User: What surface of prefoldin subunit 2 does this 68-residue minibinder cover?

Target: MAEKALSAKKQQELQVQYSNYKDTLQAIAQKIGDVEQEGEEHKLVLETLTPLPGDRKCFRMINGVLVERTVSEVLPALQTNAEGLKKVLEDLVKQYRAKQEDMDKWKKKNNIQVVQQ

Starting binder: SREDELAALLSPQDQRLFREFMREVRKLKRQGKWSLKKHPVLRIAFYYFAEILEEQGVDAEELLRFIQ

Structure prediction before any mutation:
């Protein structure tokens, strides 16, 4: 009776842990998608601005205020941001893979079978 | 379509970039995330195309409505 009750409680705790793994993986995947979208936006604008003269006017939103800038003023910041996004993406992918490996190891240690309905 | 009419006023390279810009806008619209205010980087691209199209006689307020 006590051993059977402990096994049922353990199975319930393991199911909660599995759900937490899945939720964390989904959250990281969402962040990856957001970073990829921002990277695509930077790529498009960099491709558009790079061939232009540096003194060409362009506009940049800063804290809800439109500020007149030139290509030479905005291009370096966009390039730096784009490189930073690549690094953030690499780190997020590493976090995702590490968490997935942790979940797989956890499954093996606890003989987890995902119940299908 | 109006997108095709607008693109025809641009150089071949700017046509390709305009199509890429419109694709990003449509993707964000499908996600319910699109506005010029929320996407300051894409807004730079929009103003680039808008300046060229205004030089070709396109009304700026029409362009704003079109992109919304």
């Amino acid at each position: 009776m006590a051993e059977k009750a402990l096994s049922a409680k353990k199975q319930q705790e393991l199911q909660v842990q599995y759900s937490n793994y899945k939720d964390t993986l989904q959250a990281i995947a969402q962040k990856i998608g957001d970073v990829e979208q921002e990277g695509e936006e930077h790529k498009l604008v960099l491709e558009t601005l790079t061939p232009l003269p540096g003194d060409r006017k362009c506009f940049r939103m800063i804290n809800g205020v439109l500020v007149e800038r030139t290509v030479s003023e905005v291009l370096p910041a966009l390039q730096t941001n784009a490189e930073g996004l690549k690094k953030v993406l690499e780190d997020l992918v590493k976090q995702y893979r590490a968490k997935q490996e942790d979940m797989d190891k956890w499954k093996k240690k606890n003989n987890i079978q995902v119940v299908q309905q | 379509s109006r997108e095709d009419e607008l693109a025809a006023l641009l150089s071949p390279q700017d046509q390709r970039l305009f199509r890429e810009f419109m694709r990003e806008v449509r993707k964000l619209k499908r996600q319910g995330k699109w506005s010029l205010k929320k996407h300051p980087v894409l807004r730079i691209a929009f103003y680039y195309f808008a300046e060229i199209l205004e030089e070709q006689g396109v009304d700026a307020e029409e362009l704003l409505r079109f992109i919304q």

Model: It covers a helical stretch of the target, running from the polar D34, Q37, E40 and E41 to L44, V45, T48 and L49, and reaches a neighbouring loop and strand around R56 and F59. The binder uses mainly its second and third helices. All structures and outcomes here are computed predictions rather than measurements.

User: Binder L28, in the second helix, rests against target Q37. Is L28->F expected to raise or lower affinity?

Model: It is expected to lower it. The variant cannot be placed reliably on the target, so its contacts are unknown, but the ring may be too bulky beside Q37.

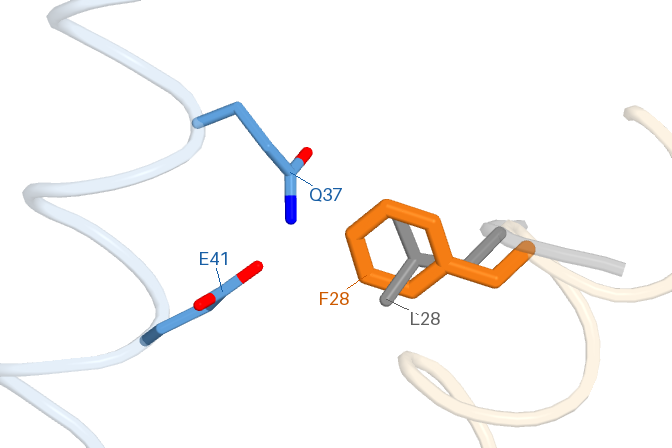
L28->F near target Q37 and E41, with the old side chain gray, the new one orange and target residues blue. Here and below, any dashes link polar atoms that lie close in one sampled model; some don't hold up in repeat predictions, and the text doesn't count them.

User: Binder P40 starts the third helix and has no steady target contact. Does P40->A enhance binding?

Model: No, predicted binding falls, and no dependable arrangement emerges. Contacts do not explain this, though proline may help shape the turn into the helix.

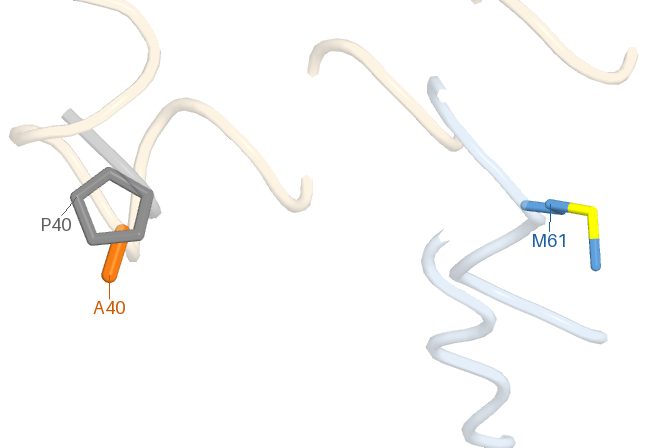
P40->A near target M61.

User: Binder I44, in the third helix, lies against target V45 and L49. Would switching to I44->R improve the design?

Model: No, it is a large predicted setback, with no clear binding position. A long, charged arginine probably suits this hydrophobic patch poorly, since burying a charge means stripping away its water.

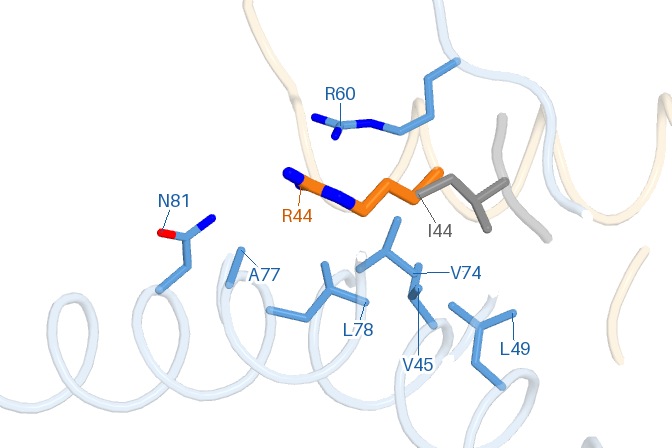
I44->R among target V45, L49, R60, V74, A77, L78 and N81.

User: In that helix, binder V41 contacts target E41, H42 and V45, while binder A45 grazes V45. Hypothetically, would V41->S with A45->Q leave this binder worse at binding the target, or better?

Model: Much worse, in the prediction, and the complex is uncertain. Serine may give up valine's nonpolar packing, or glutamine may crowd the target helix. Their effects cannot be separated here.

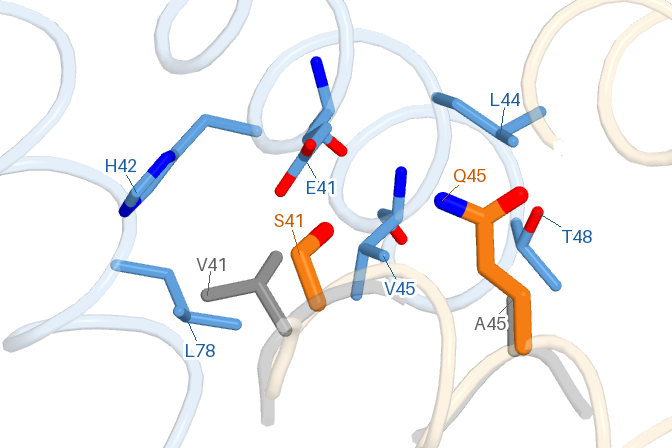
V41->S and A45->Q, overlaid on the earlier design's pose, near target E41, H42, L44, V45, T48 and L78.

User: Is the binder improved by V41->N alone, at that same contact with target E41, H42 and V45?

Model: It appears not; modelled binding worsens sharply, again without a reliable placement. Asparagine is close to valine in size but is polar, which suggests that this site needs a compact nonpolar group.

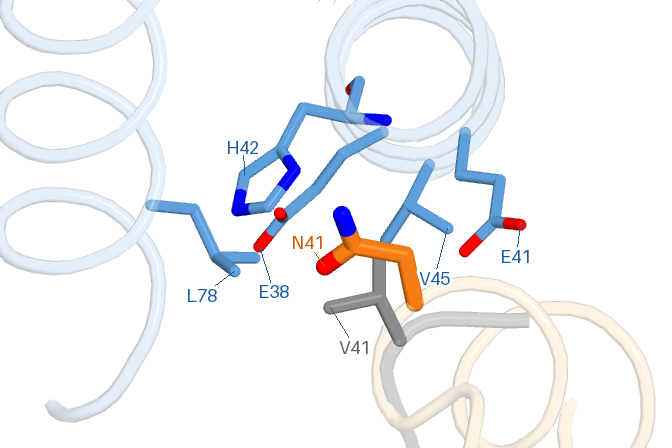
V41->N, overlaid on the earlier design's pose, near target E38, E41, H42, V45 and L78.

User: Binder L17, in the second helix, touches target E47 and T48. Does L17->N leave binding intact?

Model: Yes, and predicted binding improves greatly. N17 keeps the contact with T48 and leaves E47, while binder K33 loses its salt bridge to target D34. A small amide may suit this polar edge better than leucine, although the contacts hardly explain so large a gain. This becomes the best design so far.

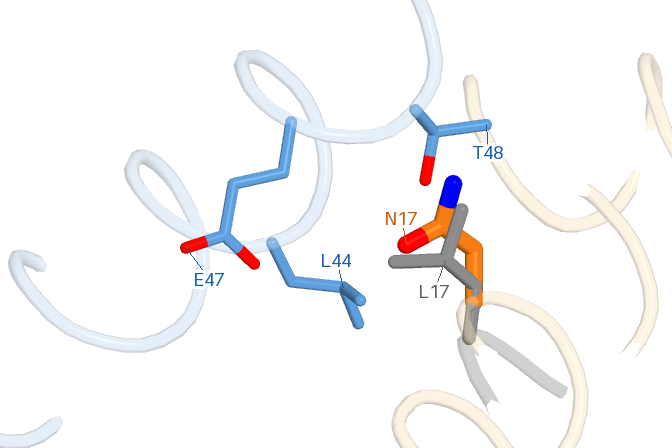
L17->N near target L44, E47 and T48.

User: Binder L42, in the third helix, leans on target E41. With N17 in place, is L42->F expected to strengthen or weaken binding?

Model: It is expected to weaken it greatly. No trustworthy complex emerges. Both side chains are hydrophobic, so the likely problem is the ring's size or shape.

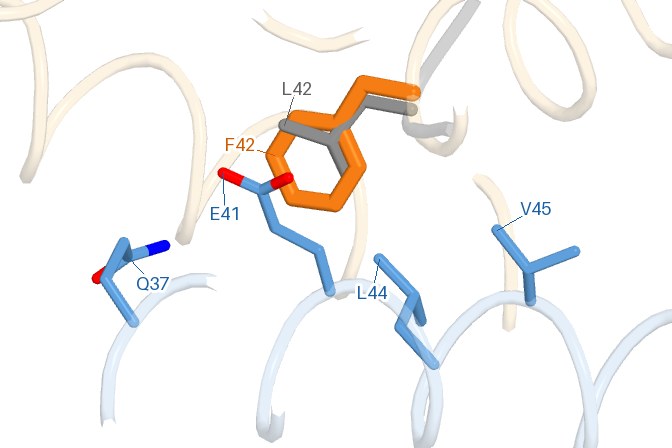
L42->F near target Q37, E41, L44 and V45.

User: Next door, binder R43 meets M61 on a target strand. Does R43->V enhance binding?

Model: Yes, it is predicted to. V43 still meets M61, and binder E20 gains contact with target L44. Valine plausibly offers methionine a nonpolar partner without bringing a charge along. V43 is carried forward with N17.

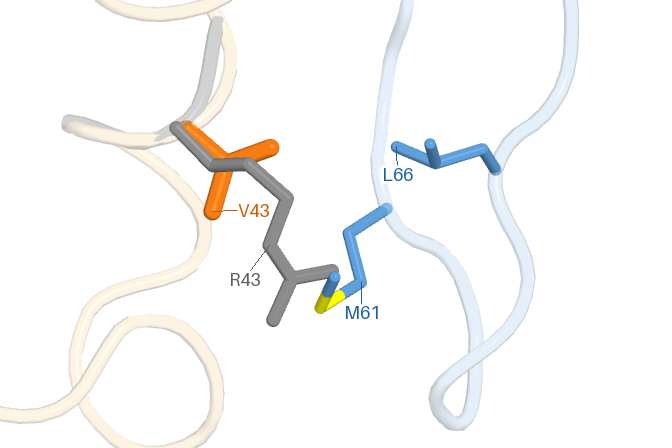
R43->V near target M61 and L66.

User: Binder E24, in the second helix, hydrogen-bonds to target Q37 but sits near the like-charged target E40. Binder A60, in the fourth, has no steady contact. Would adopting E24->I with A60->R be an improvement?

Model: Yes, a predicted improvement. I24 lies against target E40 and L44, and binder R23 gains a salt bridge to E40. Binder E20 now neighbours target E40 instead of E47. Trading repulsion for packing at position 24 is the likelier cause, since binder R60 makes no lasting contact, but neither replacement is tested alone. Both join the best design so far.

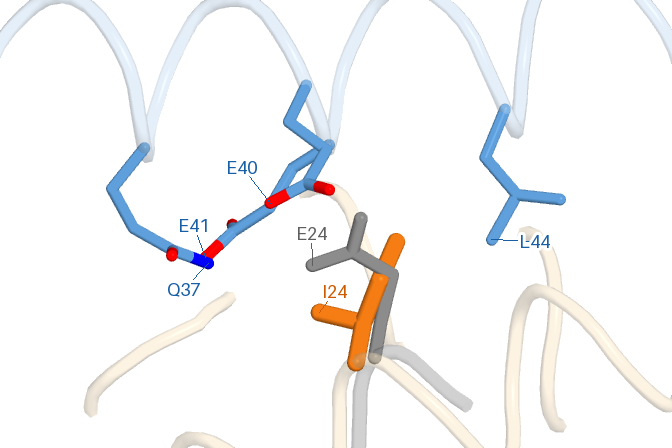
E24->I near target Q37, E40, E41 and L44.

User: Binder I52, in the third helix, only brushes target R56. Would I52->Q tighten or loosen the binder's hold on the target?

Model: Neither, as modelled. Q52 hydrogen-bonds to R56, and binder F49 takes over from N17 against target T48, but binder E51 loses a salt bridge to target K57. The gains and losses may cancel, and I52 stays.

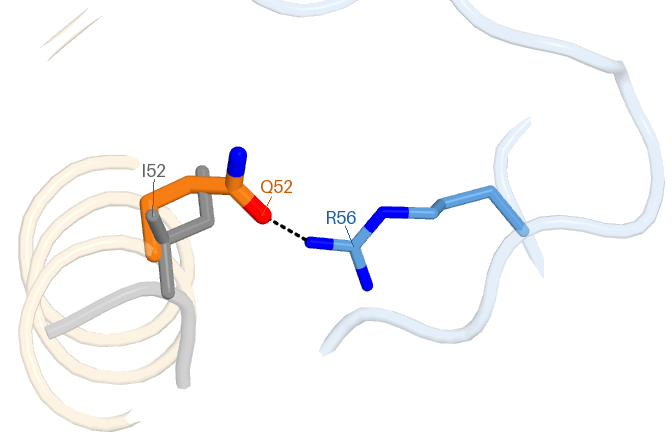
I52->Q near target R56.

User: Binder L42 touches target E41, and binder I44 now sits against target V45, R60 and L78. Is the binder improved by L42->G with I44->A?

Model: It appears not; predicted binding is far weaker, and the binder's position is unresolved. Both replacements remove nonpolar bulk, and glycine can also loosen a helix, so either or both could be responsible.

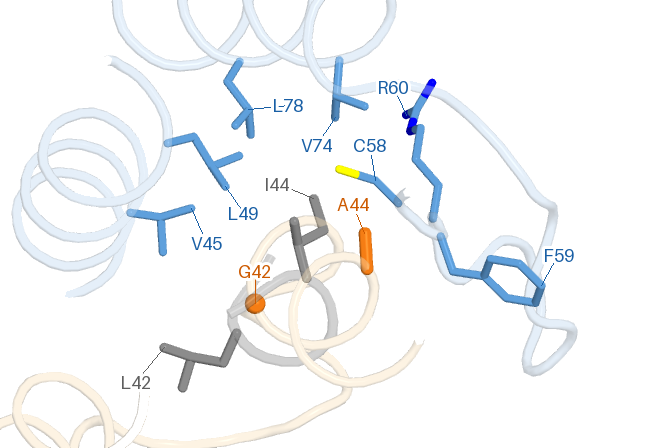
I44->A and L42->G, with target V45, L49, C58, F59, R60, V74 and L78.

User: Binder E20, in the second helix, rests on target L44 near the acidic E40. Does E20->Q leave binding intact?

Model: Yes, computed binding is essentially untouched. Q20 removes the like charge but only skims L44, so any relief may be offset by poorer packing. E20 is retained.

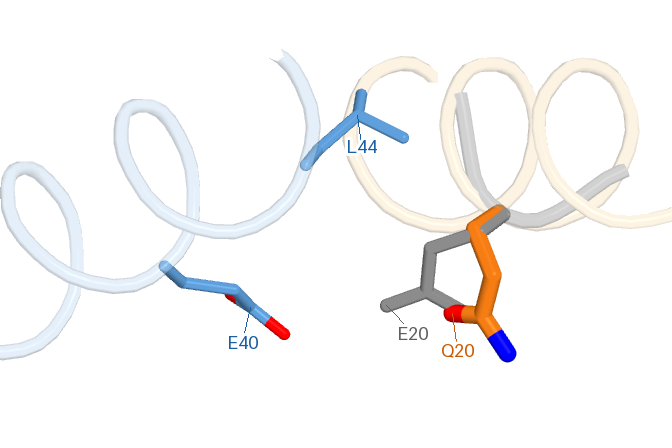
E20->Q near target E40 and L44.

User: In the third helix, binder F49 grazes target T48, and binder E51 pairs with target K57. Is F49->Y with E51->S expected to enhance or reduce affinity?

Model: It is expected to do neither. Y49 presses against T48 and hydrogen-bonds to it, while S51 hydrogen-bonds to target R56. Binder V41 also reaches target L78. These gains may just balance the lost salt bridge and binder N17's lost contact with T48. Neither replacement is kept.

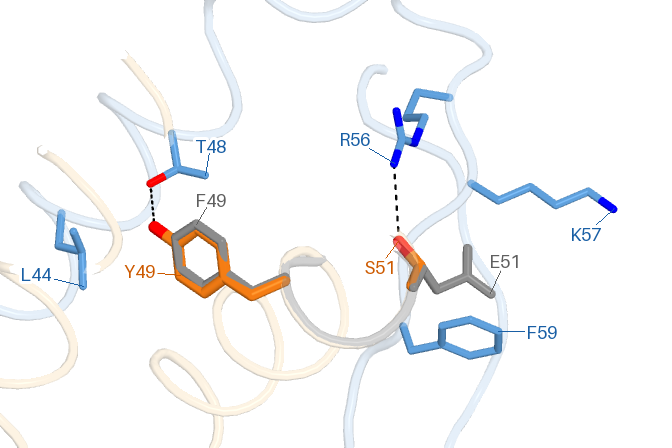
E51->S and F49->Y near target L44, T48, R56, K57 and F59.

User: Binder I24 contacts target E40 and L44, and binder V43 contacts target M61. Does I24->F with V43->E enhance binding?

Model: No, it greatly reduces predicted binding. F24 adds contact with target E41, but E43 scarcely reaches M61. Binder R23 loses its bridge to E40, and binder L28 leaves target Q37. The ring may displace its neighbours, and glutamate may be a poor partner for methionine; this variant cannot tell the two apart.

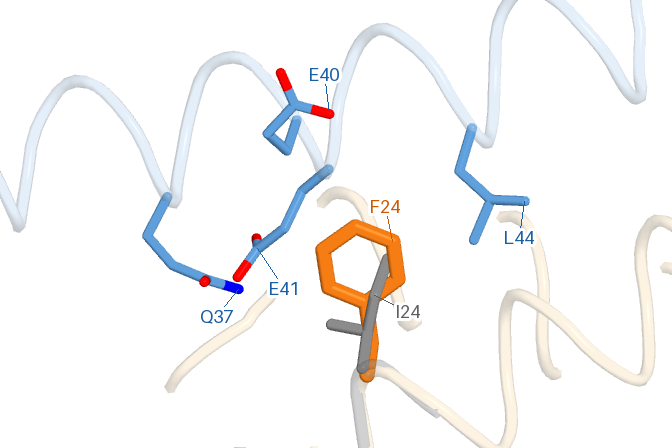
I24->F near target Q37, E40, E41 and L44.

User: Binder Y48, in the third helix, lies across target T48, L52 and R56. Would Y48->F improve on the best design so far?

Model: No, it is predicted to be a lateral change. F48 touches the same residues, and binder E51 gains contact with target F59. The hydroxyl seems dispensable, with the ring supplying the packing. Y48 stays.

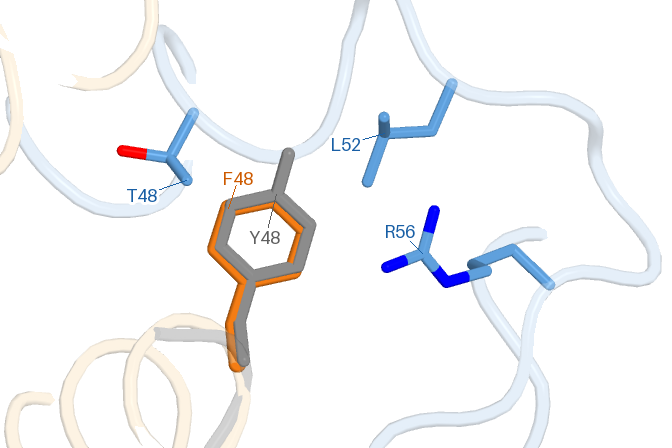
Y48->F near target T48, L52 and R56.

User: Binder V41 nestles among target E41, H42 and V45, with binder L42 also on E41. With V41->F and L42->Y together, would the binder fare worse against the target, or better?

Model: Far worse, by prediction. F41 keeps H42 but otherwise shifts to target L78 and N81, while Y42 touches target E41 and L44. Binder I24 loses L44, and binder R23 loses its salt bridge. Binder N17 and I44 find new partners too, so the rings appear to force a rearranged, poorer fit.

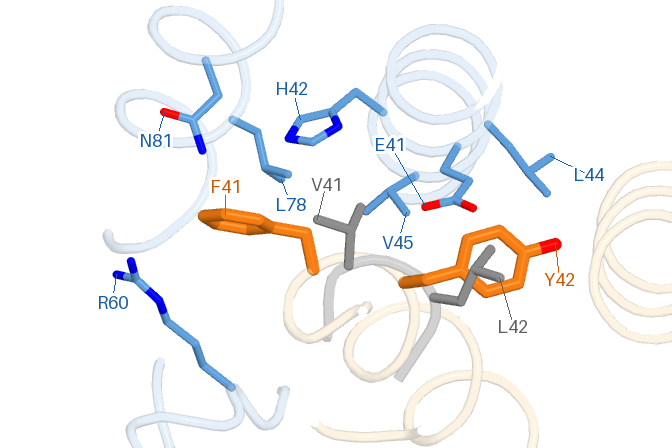
V41->F and L42->Y near target E41, H42, L44, V45, R60, L78 and N81.

User: Binder F21, in the second helix, covers target L44. Is the binder improved by F21->M?

Model: It appears not; modelled binding is about the same. M21 still covers L44, and binder F49 replaces N17 against target T48. A flexible nonpolar chain seems able to do the ring's job here. F21 remains.

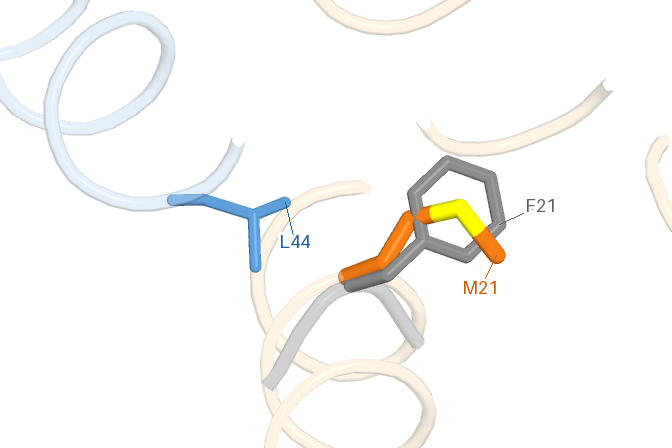
F21->M near target L44.

User: Binder R23, in the second helix, forms a salt bridge with target E40, and binder V43 meets target M61. Does R23->Y with V43->R leave binding intact?

Model: No, it impairs predicted binding. Y23 makes only glancing contact with E40. R43 still meets M61, but binder Y47 comes away from target F59. Arginine already compares poorly with valine at position 43, so the decline cannot be pinned on the lost salt bridge alone.

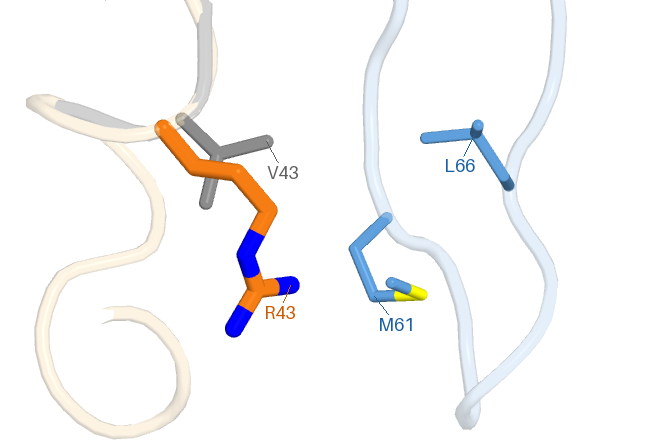
V43->R near target M61 and L66.

User: Binder E20 still rests on target L44, close to E40. Is E20->L expected to raise or lower affinity?

Model: Neither is expected. L20 keeps the L44 contact without the charge, and binder E51 gains target F59, but binder N17 leaves target T48 and binder R23 loses its bridge to E40. As with glutamine, removing this charge brings no net benefit, suggesting that the repulsion costs little. E20 stays.

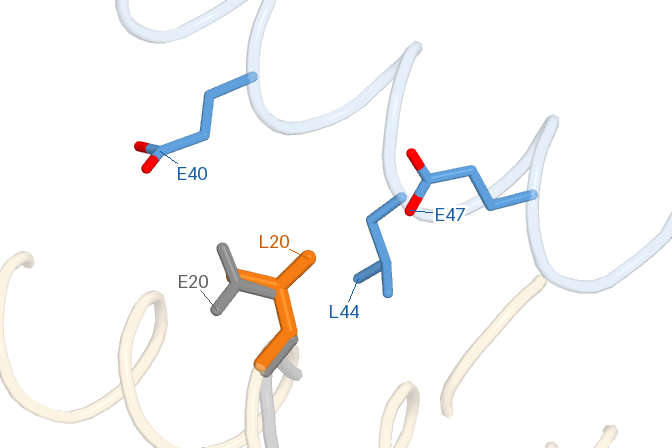
E20->L near target E40, L44 and E47.

User: Which design is best overall?

Model: The one carrying L17->N, E24->I, R43->V and A60->R. It is predicted to bind far better than the start, and its interface is modelled with confidence.

Final binder: SREDELAALLSPQDQRNFREFMRIVRKLKRQGKWSLKKHPVLVIAFYYFAEILEEQGVDREELLRFIQ

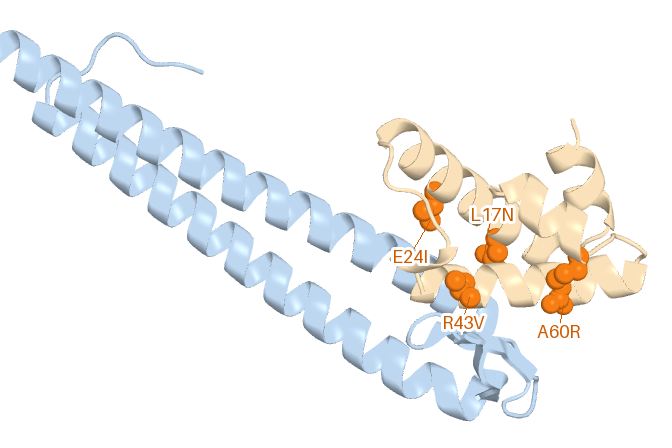
The whole final complex, with the target pale blue, the binder pale orange and side chains that differ from the start as orange spheres.

User: What does this target want from a binder?

Model: The predictions favor a closely fitted aliphatic core on the binder's third helix: V41 against target E41, H42 and V45, L42 against E41, and I44 against target V45, R60 and L78. Beside it, they favor a small nonpolar residue at binder position 43, facing target M61. Binder Y47 covers target F59 and L66, and either tyrosine or phenylalanine serves at binder position 48.

On the second helix, they favor a small polar N17 beside target T48, a nonpolar residue at position 21 over target L44, and leucine at 28 against target Q37. Isoleucine also appears preferable to glutamate at 24, though that evidence comes from a paired replacement. Around this packing, binder R23, K27 and K33 complement the target's acidic E40 and D34, and binder E51 pairs with target K57.

The predictions argue against polar residues at binder position 41, arginine at 44, phenylalanine at 28 or 42, and alanine in place of P40. Paired replacements also caution against rings at both 41 and 42, trimming 42 and 44 together, and combining a ring at 24 with an acid at 43. Binder positions 20, 49, 51 and 52 tolerate the replacements tried, but removing a charge or adding a hydrogen bond there gives no predicted gain.